The target is an RNA-binding protein from Cytophagales.

Target sequence: MNKFKPRYTERTRNQSTSSVKEVLEKYLEIYRLKESFDETYVTAHWEKIMGKPIASRTTSVFVKGNTLYVQLDSAPLREELVRAKGKILEMVNAEMGKTLVTDIVYF

Starting minibinder: DEEDEEESSSIRRIRRRQIRRLRREFIEFISDLFKLLISEAEEEGDEGSAEDLEKEYEELMRKVESMSDEEFLKFVSKIFSS

Co-folded model of the target and the binder:
């Protein structure tokens, strides 16, 4: 009989309406945190995904919604990447192991 | 010291800012989660569990706040990876 030091006793709390709401709120917070992580991961690993020549010309990169936003300081490079949009989406999503982005906006 | 600062100051700045935002969001989430768990333990009269949770919270916060940006990103990556 372990009454001296239980971690979680048999009086584990029963579910109530407010408990369900609190659980749902925690799931929403985890989901938002995972979204923030995924966005951070793409920007943190941009050079790994795209290579040094592209990363060195990138002045801004971020994800919002399902769109990857990329700013470059080279018009010829930007034109190359516009034509390679499908490949870039594949590379980013492959790194993520899921379909994170479905479009790219160059600005 | 080396060439790192010259190569990607924009990308490095963006990376640092995004990791800092993620760290702040993570800390807020864990703080709220531990507050909920401790409150539930106290309501059930389980003071031992509440004290254990308080210690775990303090240790986790010290660790997370002391991590470098690289360490923190790897830490969170492990949590969200299968």
């Amino acid at each position: 009989m372990n009454k001296f030091k239980p971690r979680y006793t048999e009086r584990t709390r029963n579910q109530s309406t407010s408990s369900v709401k609190e659980v749902l709120e925690k799931y929403l917070e985890i989901y938002r945190l995972k979204e923030s992580f995924d966005e951070t991961y793409v920007t943190a690993h941009w050079e790994k995904i795209m290579g040094k020549p592209i990363a060195s010309r990138t002045t801004s990169v971020f994800v919002k919604g399902n769109t990857l936003y990329v700013q470059l300081d080279s018009a010829p490079l930007r034109e190359e990447l516009v034509r390679a949009k499908g490949k870039i989406l594949e590379m980013v999503n492959a790194e993520m192991g899921k379909t994170l982005v479905t479009d790219i906006v160059y600005f | 010291d080396e060439e790192d600062e010259e190569e990607s100051s924009s990308i490095r700045r963006i990376r640092r800012r995004q990791i800092r935002r993620l760290r702040r969001e993570f800390i807020e989430f864990i703080s709220d989660l531990f507050k909920l768990l401790i409150s539930e333990a106290e309501e059930e009269g389980d003071e031992g569990s509440a004290e254990d949770l308080e210690k775990e919270y303090e240790e986790l916060m010290r660790k997370v706040e002391s991590m470098s940006d690289e360490e923190f990103l790897k830490f969170v990556s492990k949590i969200f990876s299968s």

All structures and binding changes here are computed predictions, and none has been confirmed by measurement.

## Mutant 1

Is S81M predicted to disrupt the binder's association with the target? No, it is predicted to promote association greatly. Serine 81, in the binder's third helix, makes no lasting contact, whereas methionine packs against the target's F37, Y41 and M96. A long, flexible, nonpolar side chain probably covers a hydrophobic patch that serine cannot reach, outweighing the lost contact between binder L73 and target F37. This mutant becomes the parent, the design to which later swaps are applied until a better one replaces it.

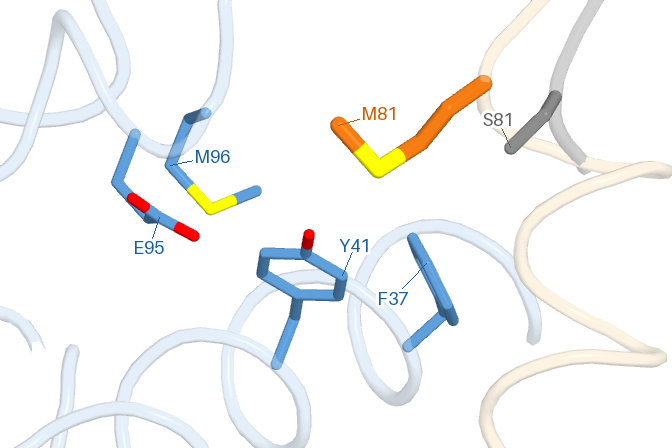
S81M beside target F37, Y41, E95 and M96, with the old side chain gray, the new one orange and target residues blue. Throughout, dashed lines are the polar contacts of just the one model drawn; the discussion ignores those that don't recur across predictions.

## Mutant 2

Would I14M bind more weakly than the parent, or more strongly? Probably neither; the predictions are roughly equal. In the binder's first helix, isoleucine rests on target T43, while methionine reaches the target's S60, V61 and F62 instead. One packing arrangement seems as good as the other, and the parent stays.

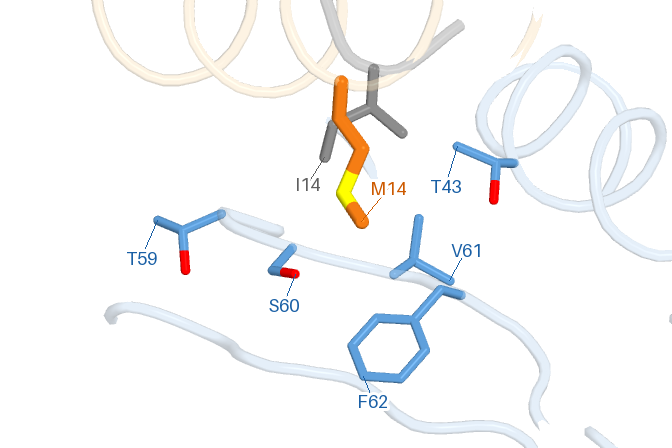
I14M with target T43 and T59 through F62.

## Mutant 3

Judge I11G/E43D: does predicted binding drop? Yes, steeply. Binder I11, in the first helix, packs against target W46 and A55; glycine loses that grip, the binder shifts, and its M81 leaves target M96. Position 43 has no stable contact with either side chain. Glycine removes nonpolar bulk and tends to loosen helices, making it the likelier cause, though the swaps are not separated. Both are dropped.

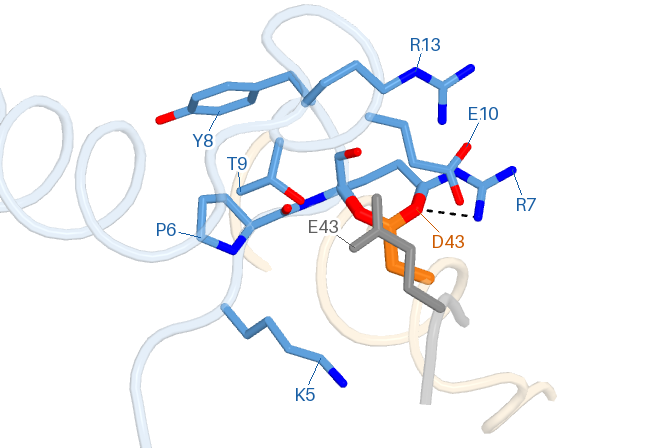
E43D near target K5 through E10 and R13.

## Mutant 4

Does F34L/L53Y lose affinity in the model? No, predicted affinity is preserved. Neither position, in the binder's first and second helices respectively, holds the target before or after. Binder I14 gains contact with target S60, and binder L36 with target E22, to no apparent benefit. The parent stays.

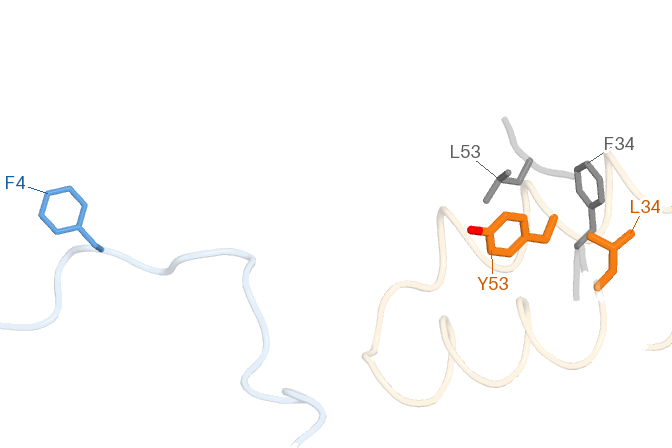
F34L/L53Y with target F4.

## Mutant 5

What's the predicted binding verdict on S10P/S77T? Favorable: stronger binding. In the binder's first helix, S10 only grazes target T58 and T59, while proline settles against T59. In the third helix, threonine 77 keeps serine's contact with target F37 and adds Y41. Each swap supplies a little more nonpolar surface, which plausibly helps, but neither can take the credit alone. Both enter the new parent.

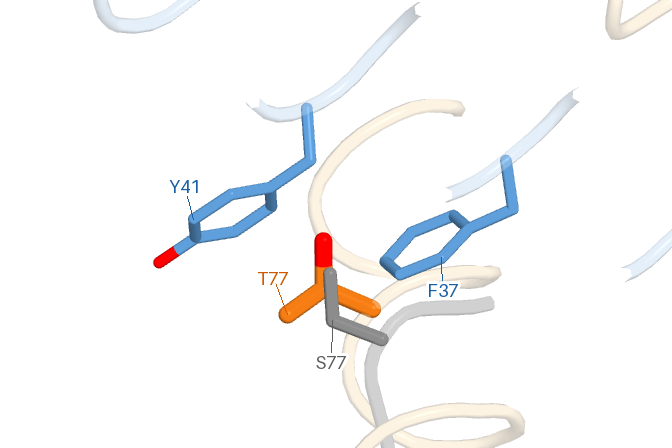
S77T with target F37 and Y41.

## Mutant 6

Is I11L/I14N expected to disrupt association? No, predicted association is essentially unaffected. Leucine 11 retains target W46 and A55 and adds T58, consistent with this site accepting either branched hydrophobe. Asparagine 14 trades packing on target S60 for a hydrogen bond to the V61 backbone. Binder T77 and M81 lose target Y41 and M96, respectively, without a net penalty. The parent stays.

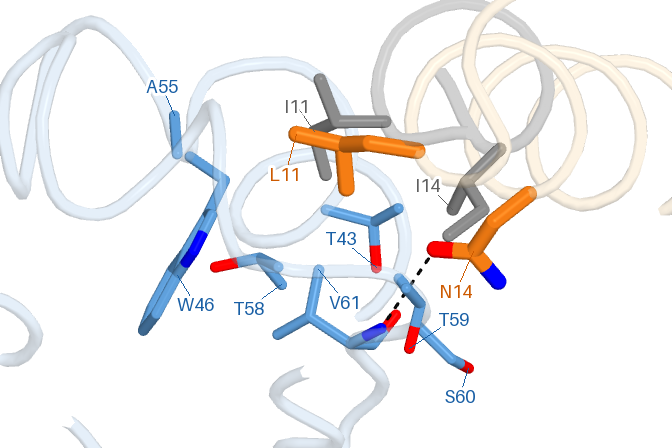
I11L/I14N with target T43, W46, A55 and T58 through V61.

## Mutant 7

Would E40Q/V76M bind more weakly than the parent, or more strongly? Most likely neither; they are modelled as about equal. Binder E40, in the first helix, brushes target Q15, and glutamine merely brushes S19 and E22, so the charge may matter little. In the third helix, valine and methionine at 76 both pack against target F37. Neither swap is kept.

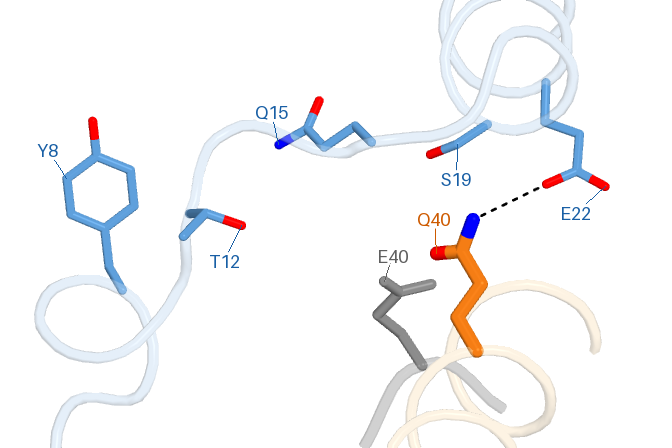
E40Q with target Y8, T12, Q15, S19 and E22.

## Mutant 8

Judge D32E: does computed binding drop? No, it holds steady. Binder D32, in the first helix, lies near the similarly charged target E29. The longer glutamate instead lightly touches target K26. Easing repulsion sounds useful, but no salt bridge forms and no gain appears. The parent keeps aspartate.

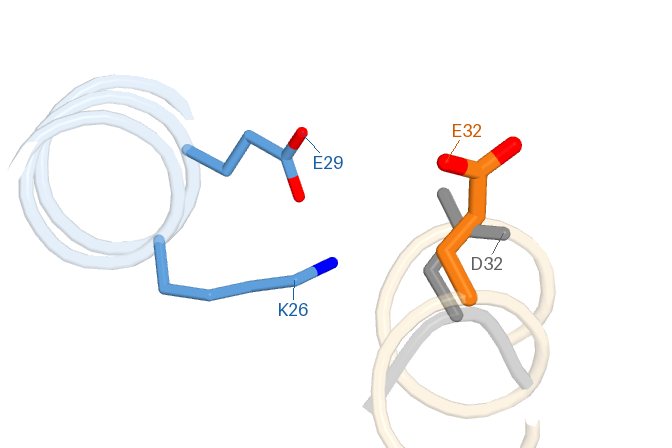
D32E with target K26 and E29.

## Mutant 9

Is F26L/F80V predicted to lose affinity? Yes, a great deal. Binder F80, in the third helix, spans target L33, K34 and F37, while valine reaches only F37. Binder M81 also loses target M96. In the first helix, leucine 26 packs against target L33, which phenylalanine only skims. Losing the broad ring at 80 is the more plausible cause, though it is not tested alone. Both swaps are discarded.

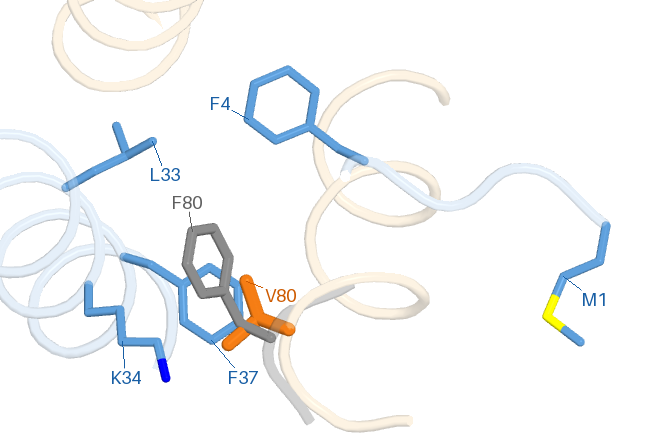
F80V with target M1, F4, L33, K34 and F37.

## Mutant 10

What's the modelled binding verdict on K63R? Indifferent: no real change. This second-helix position keeps its positive charge and has no lasting target contact either way. Elsewhere, binder F26 packs on target L33 and binder E40 approaches the like-charged target E22. The parent stays.

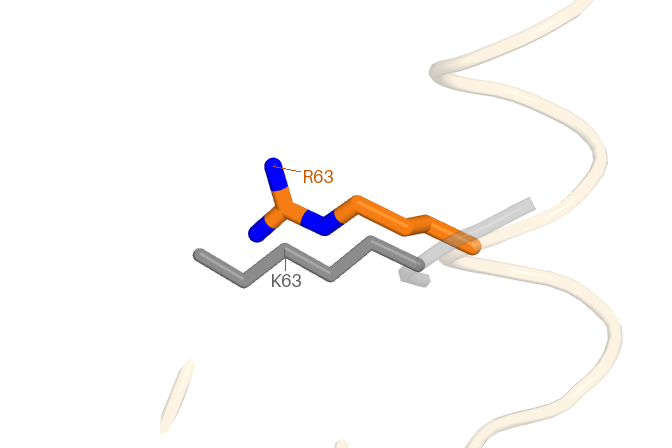
K63R, with no target residue close enough to draw.

## Mutant 11

Does L37H/L73R disrupt association in the model? Yes, predicted association is weakened. Binder L73, in the third helix, packs against target A44, but arginine only skirts A44 and H45. Histidine 37, in the first helix, grazes target K26, where leucine makes no stable contact. Binder R15 loses its hydrogen bond to the target's A44 backbone, and binder M81 loses target M96. A charged side chain may suit the small nonpolar A44 poorly, though either swap could contribute. Neither is kept.

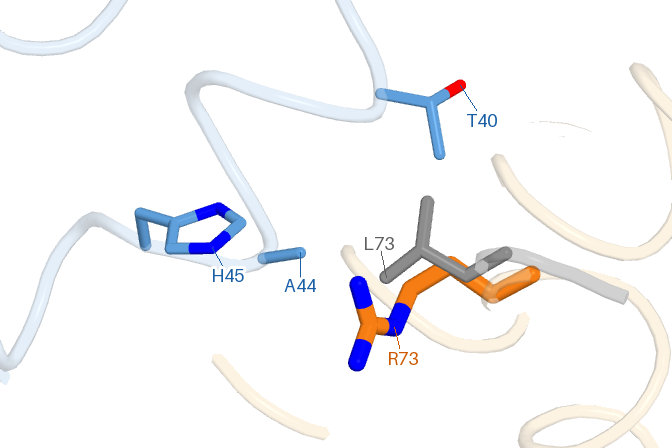
L73R with target T40, A44 and H45.

## Mutant 12

Would R15W/I79V bind more weakly than the parent, or more strongly? Probably neither; predicted binding is similar. Binder R15, in the first helix, packs on target A44 and hydrogen-bonds to its backbone. Tryptophan gives up the bond but lies across target T43 and A44, while binder Q18 gains a hydrogen bond to T43, perhaps compensating. Third-helix position 79 holds no target residue before or after. The parent stays.

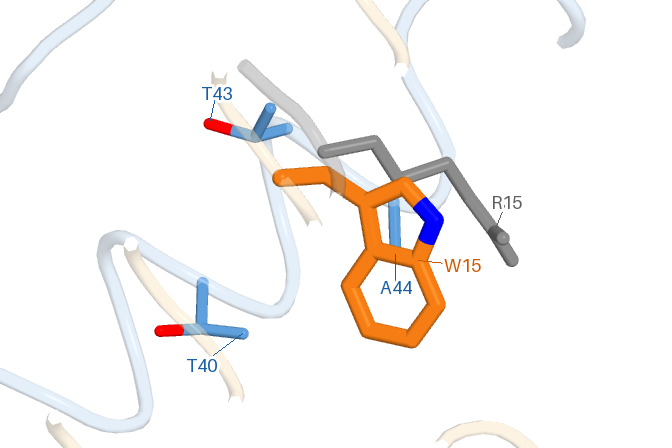
R15W with target T40, T43 and A44.

## Mutant 13

Judge L22M/L73Q: does predicted binding drop? Yes, sharply. Methionine 22, in the binder's first helix, keeps leucine's contacts with target S36, F37 and T40. Glutamine 73 replaces packing on target A44 with glancing contacts, and binder P10, R15 and T77 lose interactions too. Together with the arginine result, this suggests that 73 prefers a nonpolar side chain, although both tests include another swap. The mutant is dropped.

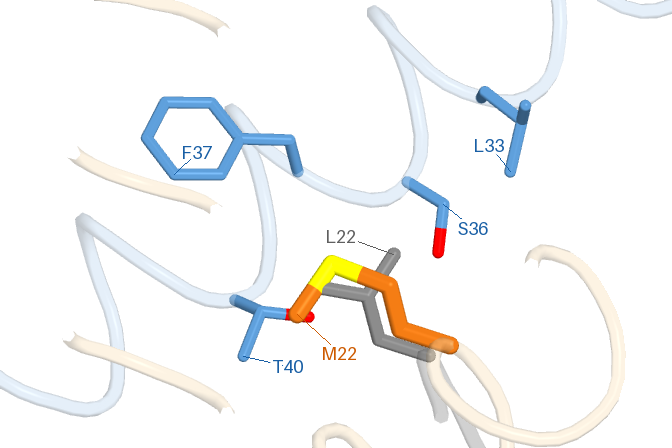
L22M with target L33, S36, F37 and T40.

## Mutant 14

Is L33F/M81Y expected to lose affinity? Yes, predicted affinity falls. In the binder's first helix, L33 grazes target K26, whereas phenylalanine packs against target V23 and Y27. Tyrosine 81 keeps target F37 and Y41 but exchanges packing on M96 for a hydrogen bond to its backbone. Binder T77 loses target Y41. The rigid ring may fit less well than methionine, but the contacts do not settle which swap is responsible. The parent stays.

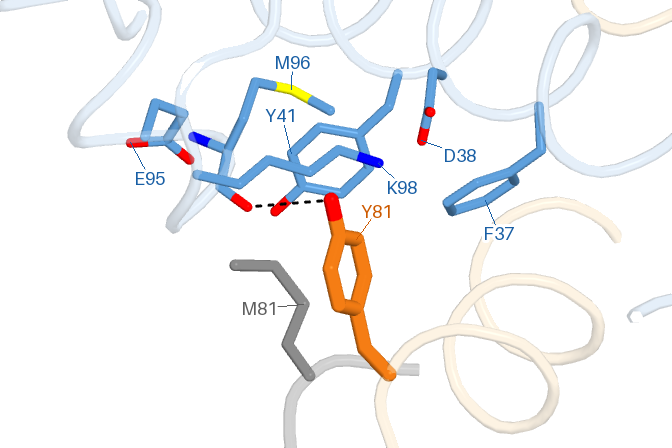
M81Y with target F37, D38, Y41, E95, M96 and K98.

## Mutant 15

What's the predicted binding verdict on E40W/T77W? Unfavorable: much weaker binding. Tryptophan 40 loses glutamate's faint contact with target Q15. Tryptophan 77 keeps threonine's partners, target F37 and Y41, and adds M96, but binder M81 loses F37 and Y41. The large ring appears to crowd out its neighbor, although a contribution from position 40 cannot be excluded. Both swaps are discarded.

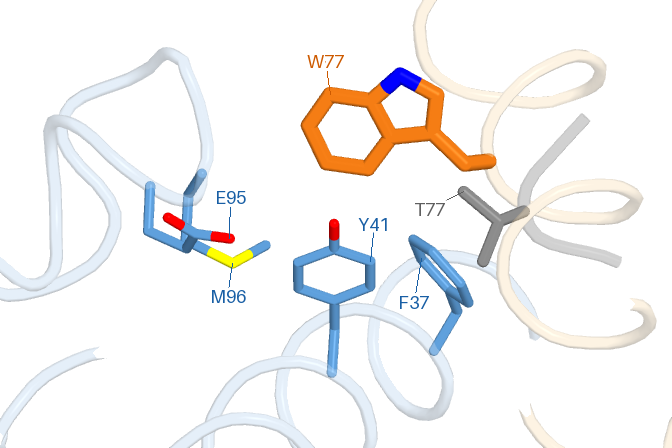
T77W with target F37, Y41, E95 and M96.

## Mutant 16

Is R15H/E44L predicted to disrupt association? Yes, severely. Histidine 15 still packs on target A44 but lacks arginine's hydrogen bond to that backbone. Binder E44, at the end of the first helix, lightly touches target R11 and T12, and leucine makes no lasting contact. The R15W mutant loses the same bond without penalty, so losing an acid near target R11 might matter, but the contacts do not explain so large a fall. Neither swap is kept.

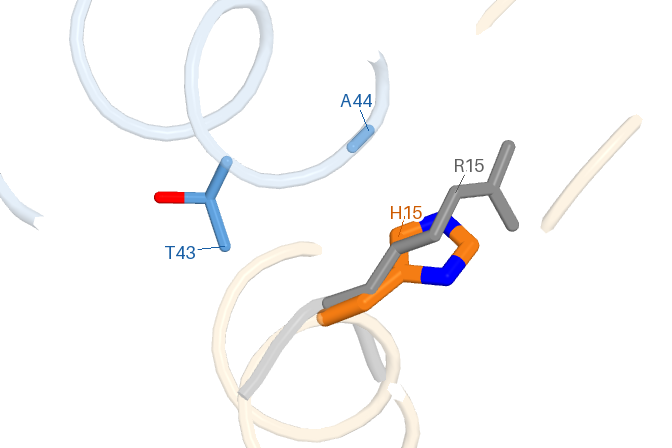
R15H with target T43 and A44.

## Mutant 17

Would R15K/E25K bind more weakly than the parent, or more strongly? Most likely neither; the model rates them about alike. Lysine 15 retains packing on target A44 without the backbone bond. Further along the first helix, lysine 25 replaces glutamate's hydrogen bond to target S36 with packing. Both bonds seem dispensable, perhaps helped by a new one between binder Q18 and target T43. The parent stays.

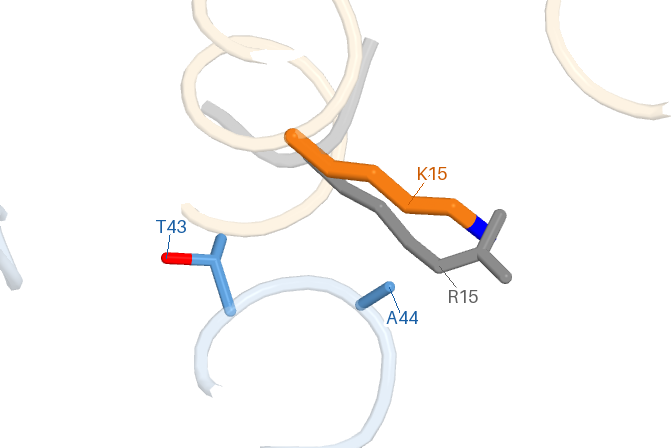
R15K with target T43 and A44.

## Mutant 18

Judge V76M on its own: does predicted binding drop? No, it holds steady. Methionine packs on target F37 just as valine does. Binder F26 and L33 gain packing while binder T77 loses target Y41. Extra length apparently offers nothing here, and valine stays.

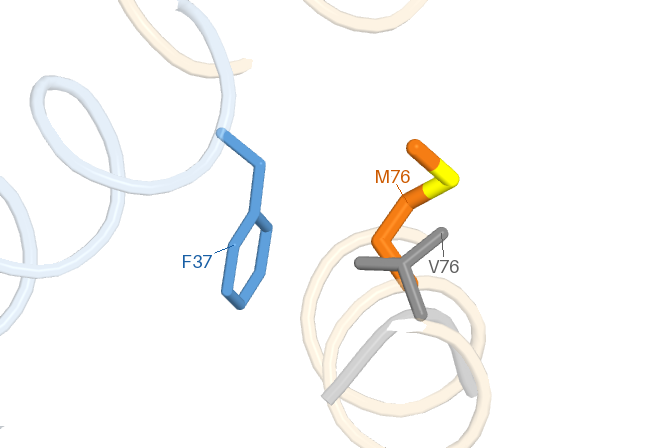
V76M with target F37.

## What the target asks of a binder

The best design is mutant 5, which carries S10P/S77T/M81 changes from the start, the last being S81M, and is predicted to bind far more strongly than the starting minibinder.

Final sequence: DEEDEEESSPIRRIRRRQIRRLRREFIEFISDLFKLLISEAEEEGDEGSAEDLEKEYEELMRKVESMSDEEFLKFVTKIFMS

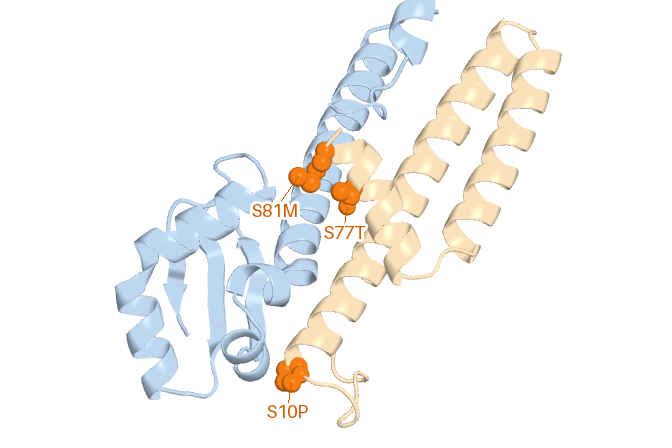
The final complex, with the target pale blue, the binder pale orange and the changed side chains as orange spheres.

The predictions favor nonpolar coverage around target F37, which binder L22, V76, T77, F80 and M81 surround. The clearest gain comes from methionine at 81, reaching target Y41 and M96. Paired swaps suggest keeping a broad ring at 80, a compact side chain at 77, leucine at 73 against target A44, and isoleucine or leucine at 11 against target W46 and A55. Binder P10 rests on target T59. Binder F29, which is never varied, covers target E29, I30 and L33.

Binder positions 14, 25, 32 and 76 tolerate the alternatives tried, and 15 accepts lysine or tryptophan. The predictions disfavor mutants that strip side-chain bulk from 11 or 80, put polar residues at 73, crowd 77 or combine R15H with E44L. Added contacts alone are no guarantee of better predicted binding, especially when they displace existing packing.